Mutating a nanobody against TolA

The target was TolA, a cell envelope integrity protein from Gammaproteobacteria.

Target sequence: MEAERAAEQAGQRRPESVSSSASGADINNYVNTIRATIQRRLDASKYAGQRCSLTLHLSRDGTVQAVDHLTGDDNLCNDALAAIYEIDKFPSPPSDGVYAVFKDATLSLRL

Starting nanobody: DVQLVESGGGLVQPGGSLRLSCAASGFTFSDYNMGWFRQAPGKEREFIGSITADGGFTFYAVSEKGRFTISRDNSKNTLYLQMNSLRPEDTAVYYCAASRYGGGFYYEYWGQGTLVTVSS

In silico complex, binder last:
């Protein structure tokens, strides 16, 4: 019933979150939270055209456990690493399902 | 008429690669964050990753471990998923989805999906 109503919006099925899986809304919201938290600490104008990819490891409460696998432009990567450790703790993932998606998440910046 | 149309799916052997495309029309593509999802038969939908409207941030779910790359070309209104080192467990219908930057926290537009089959 709920799945049928959601599918009507685009004429297509929207899979439903059932067993503590994260919904698309919760995932999207948490991605925006991580991005905004990092972005507030970076001056994008300093890195025109630069890229950095890294893996962020979080505890369930959002605490930064580690950052590794950094690849890209040294200036951006070093500053992104510093920004993440200054944050130290992101807002907590809203559910176990969202945490499972992002506990060892890879993110790529292209500024 | 909003439309997202995935293409590029097909049958591939384990270890192979595929590049999926998602062609968007009916909305201002550059105002939307985009995501890739997949759903195998009998399983829940799985988030693969997402990319911001300007392409500046890309996120990947832990399950992909560097095998997949998301990109977008706003001049062509197209989202891409490059999949490498494919495995039988990657067999699924792959969907692209769009969420308005700053306008909401869920994906409001979805494609009909493209089937990827990795035979073992």
């Amino acid at each position: 019933m709920e799945a049928e109503r959601a599918a009507e919006q685009a004429g297509q099925r929207r899979p439903e979150s059932v067993s503590s899986s994260a919904s698309g809304a919760d995932i999207n919201n948490y991605v925006n939270t991580i991005r905004a938290t990092i972005q507030r600490r970076l001056d994008a104008s300093k890195y025109a055209g630069q890229r950095c990819s890294l893996t962020l490891h979080l505890s369930r409460d959002g605490t930064v456990q580690a950052v590794d696998h950094l690849t890209g432009d040294d200036n951006l990567c070093n500053d992104a690493l510093a920004a993440i450790y200054e944050i130290d703790k992101f807002p907590s993932p809203p559910s176990d399902g969202v945490y499972a998606v992002f506990k060892d998440a890879t993110l790529s910046l292209r500024l | 008429d909003v439309q997202l149309v995935e293409s590029g799916g097909g049958l591939v052997q384990p270890g192979g690669s595929l590049r999926l495309s998602c062609a968007a029309s009916g909305f201002t593509f550059s105002d939307y964050n985009m995501g890739w999802f997949r759903q195998a038969p009998g399983k829940e939908r799985e988030f693969i990753g997402s990319i911001t409207a300007d392409g500046g941030f890309t996120f990947y779910a832990v399950s992909e471990k560097g095998r997949f790359t998301i990109s977008r070309d706003n001049s062509k209104n197209t989202l891409y998923l490059q999949m490498n080192s494919l495995r039988p467990e990657d067999t699924a219908v792959y969907y692209c989805a769009a969420s308005r930057y700053g306008g909401g926290f869920y994906y409001e537009y979805w494609g009909q999906g493209t089937l990827v089959t990795v035979s073992s």

The site comprised a TolA helix running from G24 to R35, a helical patch around V101 and F102, and a strand from D104 to L111. Numbering is sequential along each chain and follows no antibody scheme. All structures and binding changes here were computed, not measured. Each trial mutated the parent sequence, meaning the best design up to that point.

1. F57N replaced a CDR2 ring that lay against TolA R35, Q39 and L109. The predicted call was a large loss of binding. No reliable pose emerged, suggesting that a small amide could not supply the ring's nonpolar packing.

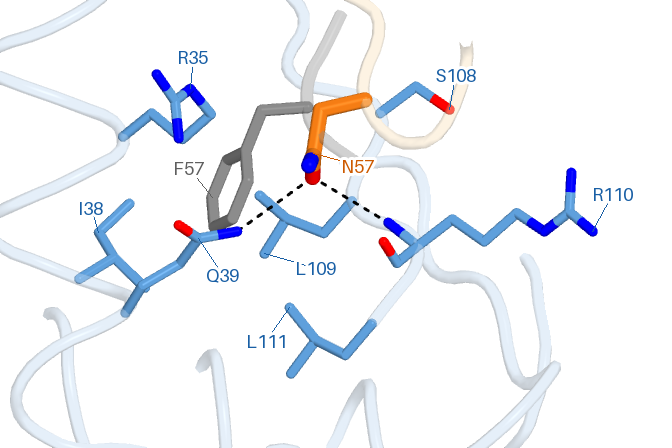
F57N near TolA R35, Q39 and L109, with the old side chain gray, the new one orange and target residues blue. The close-ups each come from a single predicted structure, whose polar contacts are dashed; the description keeps to bonds found in a majority of the models.

2. N33Q lengthened a CDR1 residue that grazed TolA N28 and N32. Against the target, the variant was predicted to perform far worse than the parent sequence. Q33 hydrogen-bonded to TolA N28, while binder F59 lost TolA R35 and CDR2 picked up other contacts. These changes did not readily explain so large a drop.

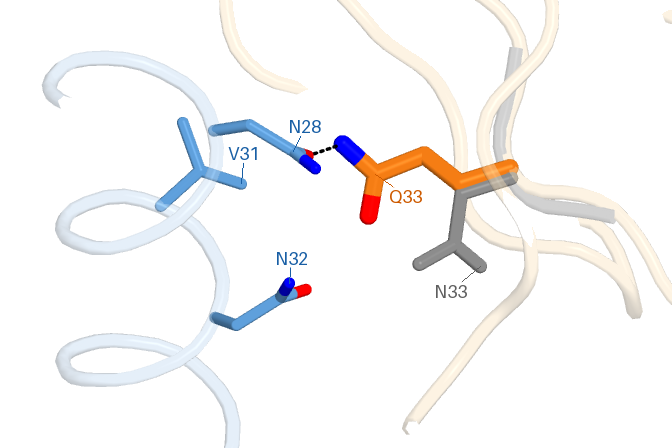
N33Q beside TolA N28, V31 and N32.

3. G55N, F57D and E108V came together. Binder G55 skimmed TolA R110, F57 rested on TolA R35, Q39 and L109, and E108 in CDR3 had no lasting contact. The mutations made the modelled binder far less sticky, with no dependable pose. Losing the ring was a likely cause, given trial 1, though the other two may have contributed.

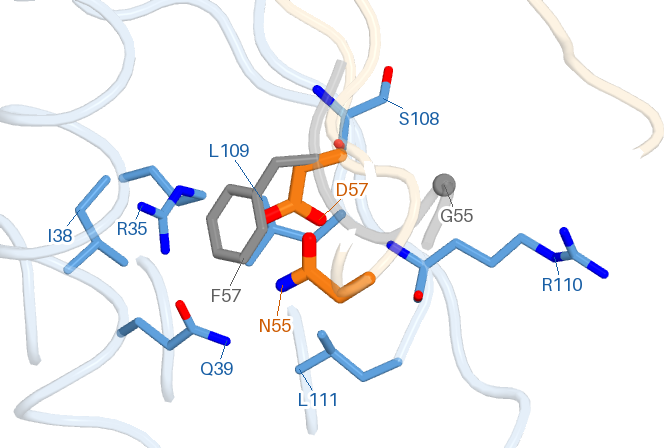
F57D and G55N, overlaid on the earlier pose, near TolA R35, L109 and R110.

4. F105Y added a hydroxyl to a CDR3 ring that touched TolA N29. The variant was expected to bind more tightly than the parent sequence and was carried forward. Y105 kept that contact, reached TolA N32 and made a backbone hydrogen bond with N28. This asparagine-rich helix face probably suited a more polar partner.

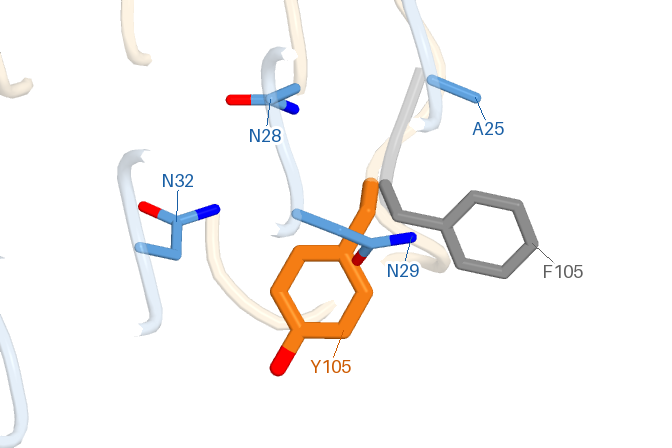
F105Y beside TolA N28, N29 and N32.

5. F59I changed a CDR2 residue nestled against TolA V31, I34, R35 and L107. Predicted recognition of the target was far better, and I59 was kept. The pose shifted: I59 retained TolA V31 and L107 but traded I34 and R35 for F102 and A105, while binder F57 left TolA Q39. A smaller, branched side chain apparently fitted the hydrophobic patch between helix and strand more comfortably.

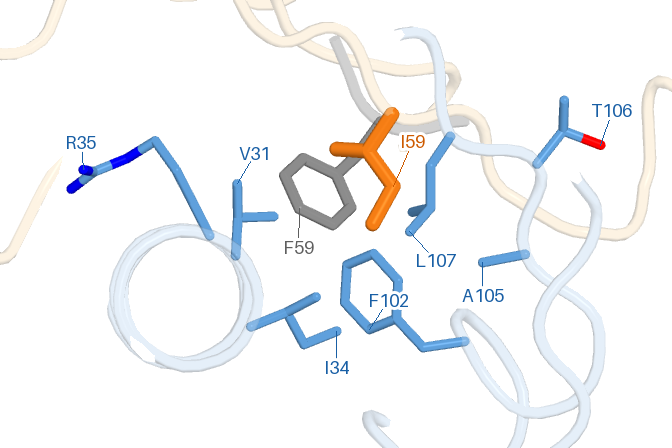
F59I among TolA V31, F102, A105 and L107.

6. F57R put a positive charge in place of the ring, which now touched TolA R35 and L109. The prediction was sharply reduced binding, and the variant could not be placed with confidence. Repulsion from TolA R35 was possible, but since neutral and acidic replacements had also fared badly, lost hydrophobic packing was the simpler reading.

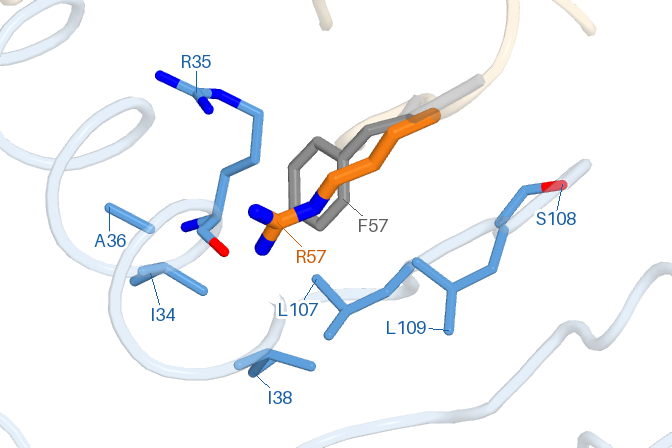
F57R, overlaid on the earlier pose, near TolA R35 and L109.

7. G104N, Y105D and Y106Q rewrote part of CDR3. In the parent sequence, G104 brushed TolA N28 and N32, Y105 leaned on TolA N29, and Y106 on TolA A25. The variant performed better in the prediction, and all three were carried forward. D105 hydrogen-bonded to TolA N29 and N32 and made a backbone hydrogen bond with N28. Binder N104 and Q106 had little or no contact, and F57 gained TolA L107. A carboxylate accepting bonds from the helix amides was a plausible reason, although no variant isolated it.

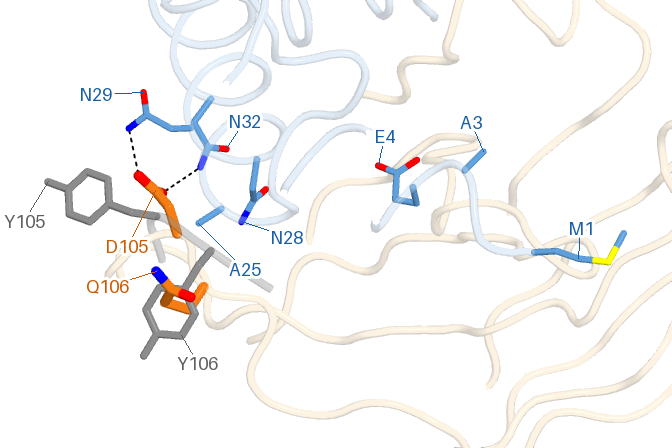
Y105D and Y106Q with TolA A25, N28, N29 and N32.

8. F57L, S99F and Q106S were combined. F57 lay on TolA R35, L107 and L109, S99 hydrogen-bonded to TolA N28, and Q106 just reached TolA A25 and N28. The variant was expected to bind less tightly than the parent sequence. L57 kept the same partners, while F99 pressed against TolA G24, A25 and N28 without the hydrogen bond. The pose moved, and backbone bonds from binder V62 to TolA V101 and from binder D105 to TolA N28 disappeared. Bulk at position 99 may have displaced the binder, but the effects could not be separated.

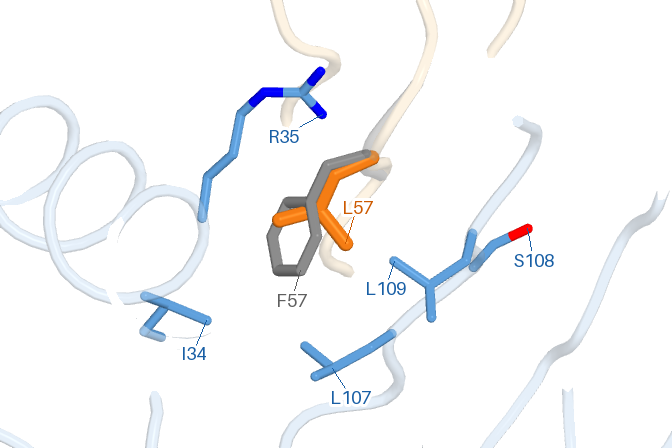
F57L near TolA R35, L107 and L109, with the old binder laid onto the new pose.

9. Y101F removed the hydroxyl from a CDR3 residue with no consistent target contact. Predicted recognition was intact but no better, so the parent sequence stayed. F101 only grazed TolA R35, suggesting that the hydroxyl mattered little.

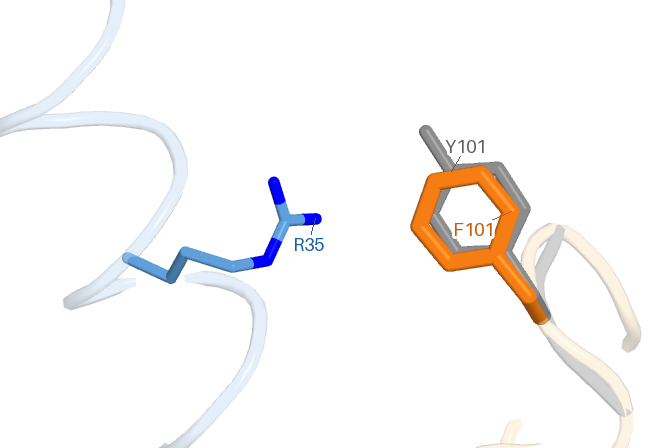
Y101F near TolA R35, with the old binder laid onto the new pose.

10. G56D added an acidic side chain where the binder's backbone paired with that of TolA R110. The computed call was no real change in binding, and G56 stayed. The backbone bond survived, and D56 formed no salt bridge with the arginine, which probably explained the tie.

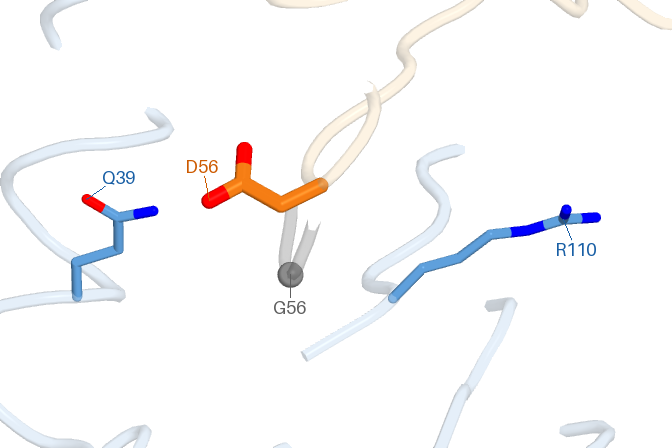
G56D near TolA Q39 and R110.

11. Q106V altered a residue in faint contact with TolA A25 and N28. The variant was predicted to perform on par with the parent sequence and was not kept. V106 met TolA E4 and E8, and binder D105 added packing against TolA N28. Resting a nonpolar side chain on glutamates outside the main site seemed to add little.

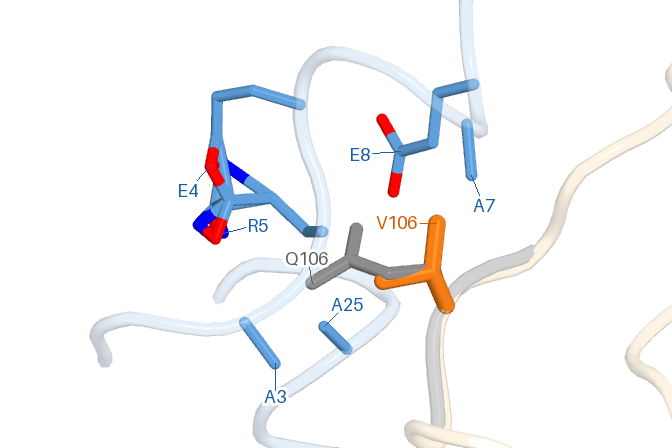
Q106V near TolA E4, E8 and A25, with the old binder laid onto the new pose.

12. T58S trimmed a methyl from a CDR2 residue paired backbone to backbone with TolA S108. It left the modelled binder no more or less sticky, so T58 remained. S58 made the same bond, which presumably did not need the methyl.

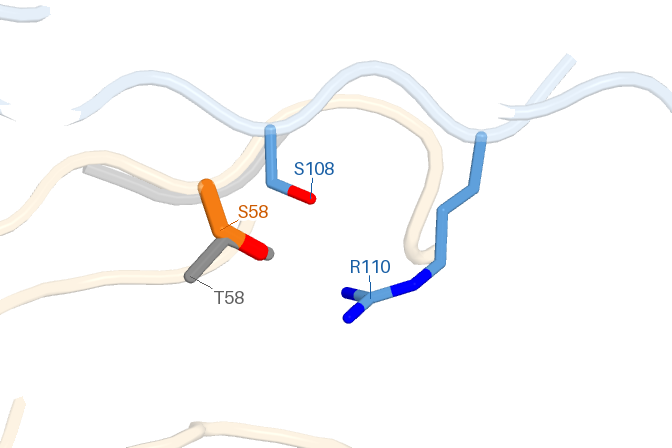
T58S beside TolA S108 and R110.

13. T58I made that same partner of TolA S108 larger and nonpolar. The variant was expected to bind about as well as the parent sequence and was not adopted. I58 held the backbone bond and added side-chain contact with TolA S108, while binder F57 lost TolA L107. Again, the backbone appeared to do the work.

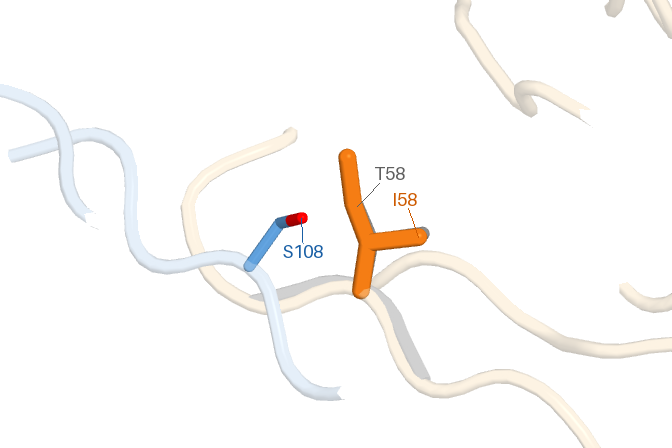
T58I beside TolA S108.

14. S50L, D105R and Q106W enlarged three side chains. S50 had brushed TolA V31, D105 had bonded to TolA N28, N29 and N32, and Q106 had skimmed TolA A25 and N28. Predicted recognition was far poorer. In a shifted pose, L50 met TolA V31 and W106 covered TolA G24, A25 and N28, but R105 found no stable partner and binder V62 lost its bond to TolA V101. Losing the aspartate's network, crowding the interface, or both could have been responsible.

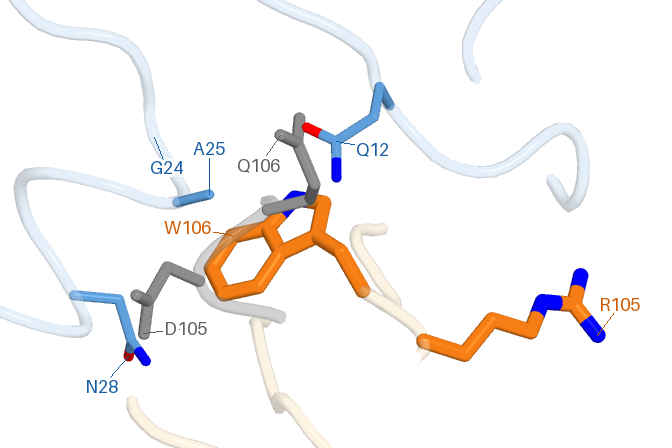
Q106W and D105R with TolA G24, A25 and N28, the old binder laid onto the new pose.

15. G55P, T58V and Y107F came as a set. G55 lightly touched TolA R110, T58 paired with TolA S108, and Y107 sat against TolA G24 and N28. The set rendered the modelled binder far less sticky. All three positions kept their contacts, and binder F57 lost TolA L107, as it had without penalty in trial 13. The contacts thus left the drop unexplained, though proline may have strained the CDR2 turn or the tyrosine hydroxyl may have mattered.

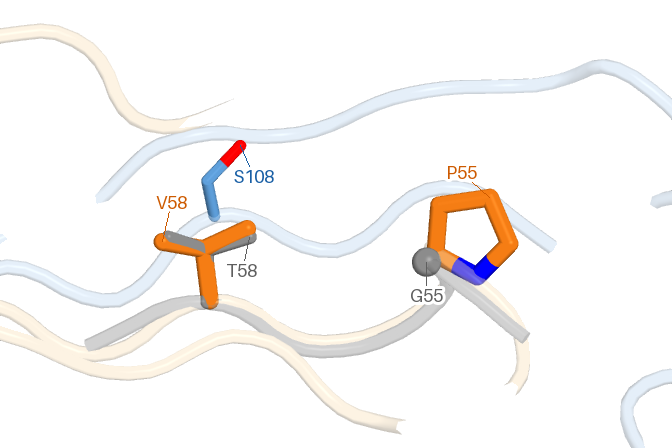
T58V and G55P with TolA S108.

16. T58V alone swapped hydroxyl for methyl opposite TolA S108. The variant was expected to bind as well as the parent sequence, which was retained. V58 preserved the backbone bond and touched TolA R110. This pointed to G55P, Y107F or the combination as the trouble in trial 15.

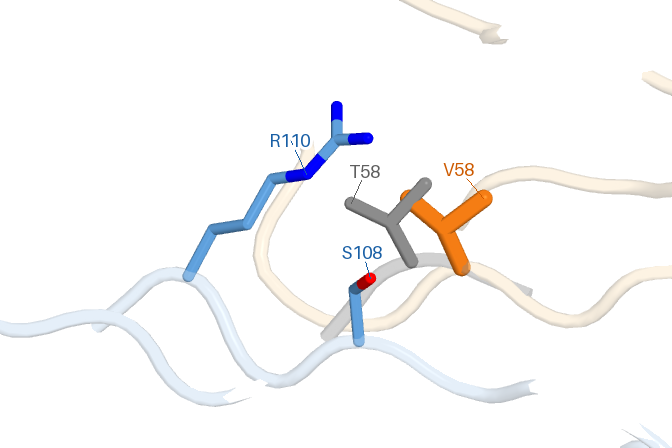
T58V beside TolA S108 and R110.

The best design came from trial 7. It carried F59I, G104N, F105D and Y106Q relative to the start, and was predicted to bind far better, with a confidently modelled interface.

Final nanobody: DVQLVESGGGLVQPGGSLRLSCAASGFTFSDYNMGWFRQAPGKEREFIGSITADGGFTIYAVSEKGRFTISRDNSKNTLYLQMNSLRPEDTAVYYCAASRYGGNDQYEYWGQGTLVTVSS

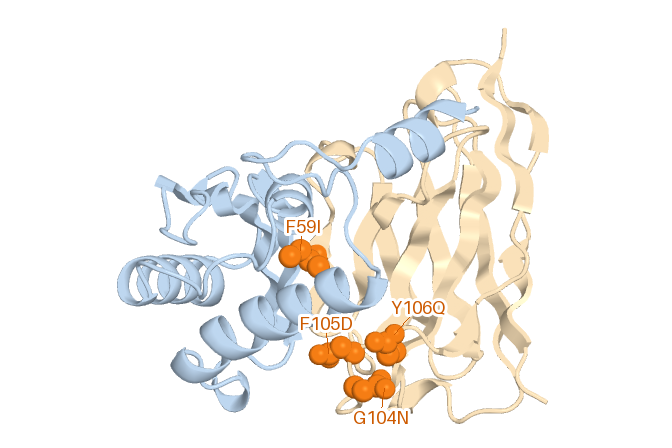
The final complex, with TolA pale blue, the nanobody pale orange and side chains that differ from the start as orange spheres.

Overall, the predictions favored a binder that paired its backbone with the TolA strand, through G56, T58 and Y60 opposite TolA R110, S108 and T106, with binder V62 also bonded to TolA V101. Positions 56 and 58 tolerated every single mutation tried. Alongside that pairing, they favored hydrophobic side chains: phenylalanine at binder position 57, and isoleucine over phenylalanine at 59, with the untested framework F47 covering TolA I27, V101 and F102. Facing TolA N28, N29 and N32, the preferred design offered small hydrogen-bonding residues, S99 and D105, flanked by Y107.

The clearest things to avoid, by these predictions, were polar or charged residues at binder position 57 and glutamine at 33. Bulk at 50, 99 or 106, arginine at 105, proline at 55, leucine at 57 and phenylalanine at 107 were suspect, but were only tried in combinations.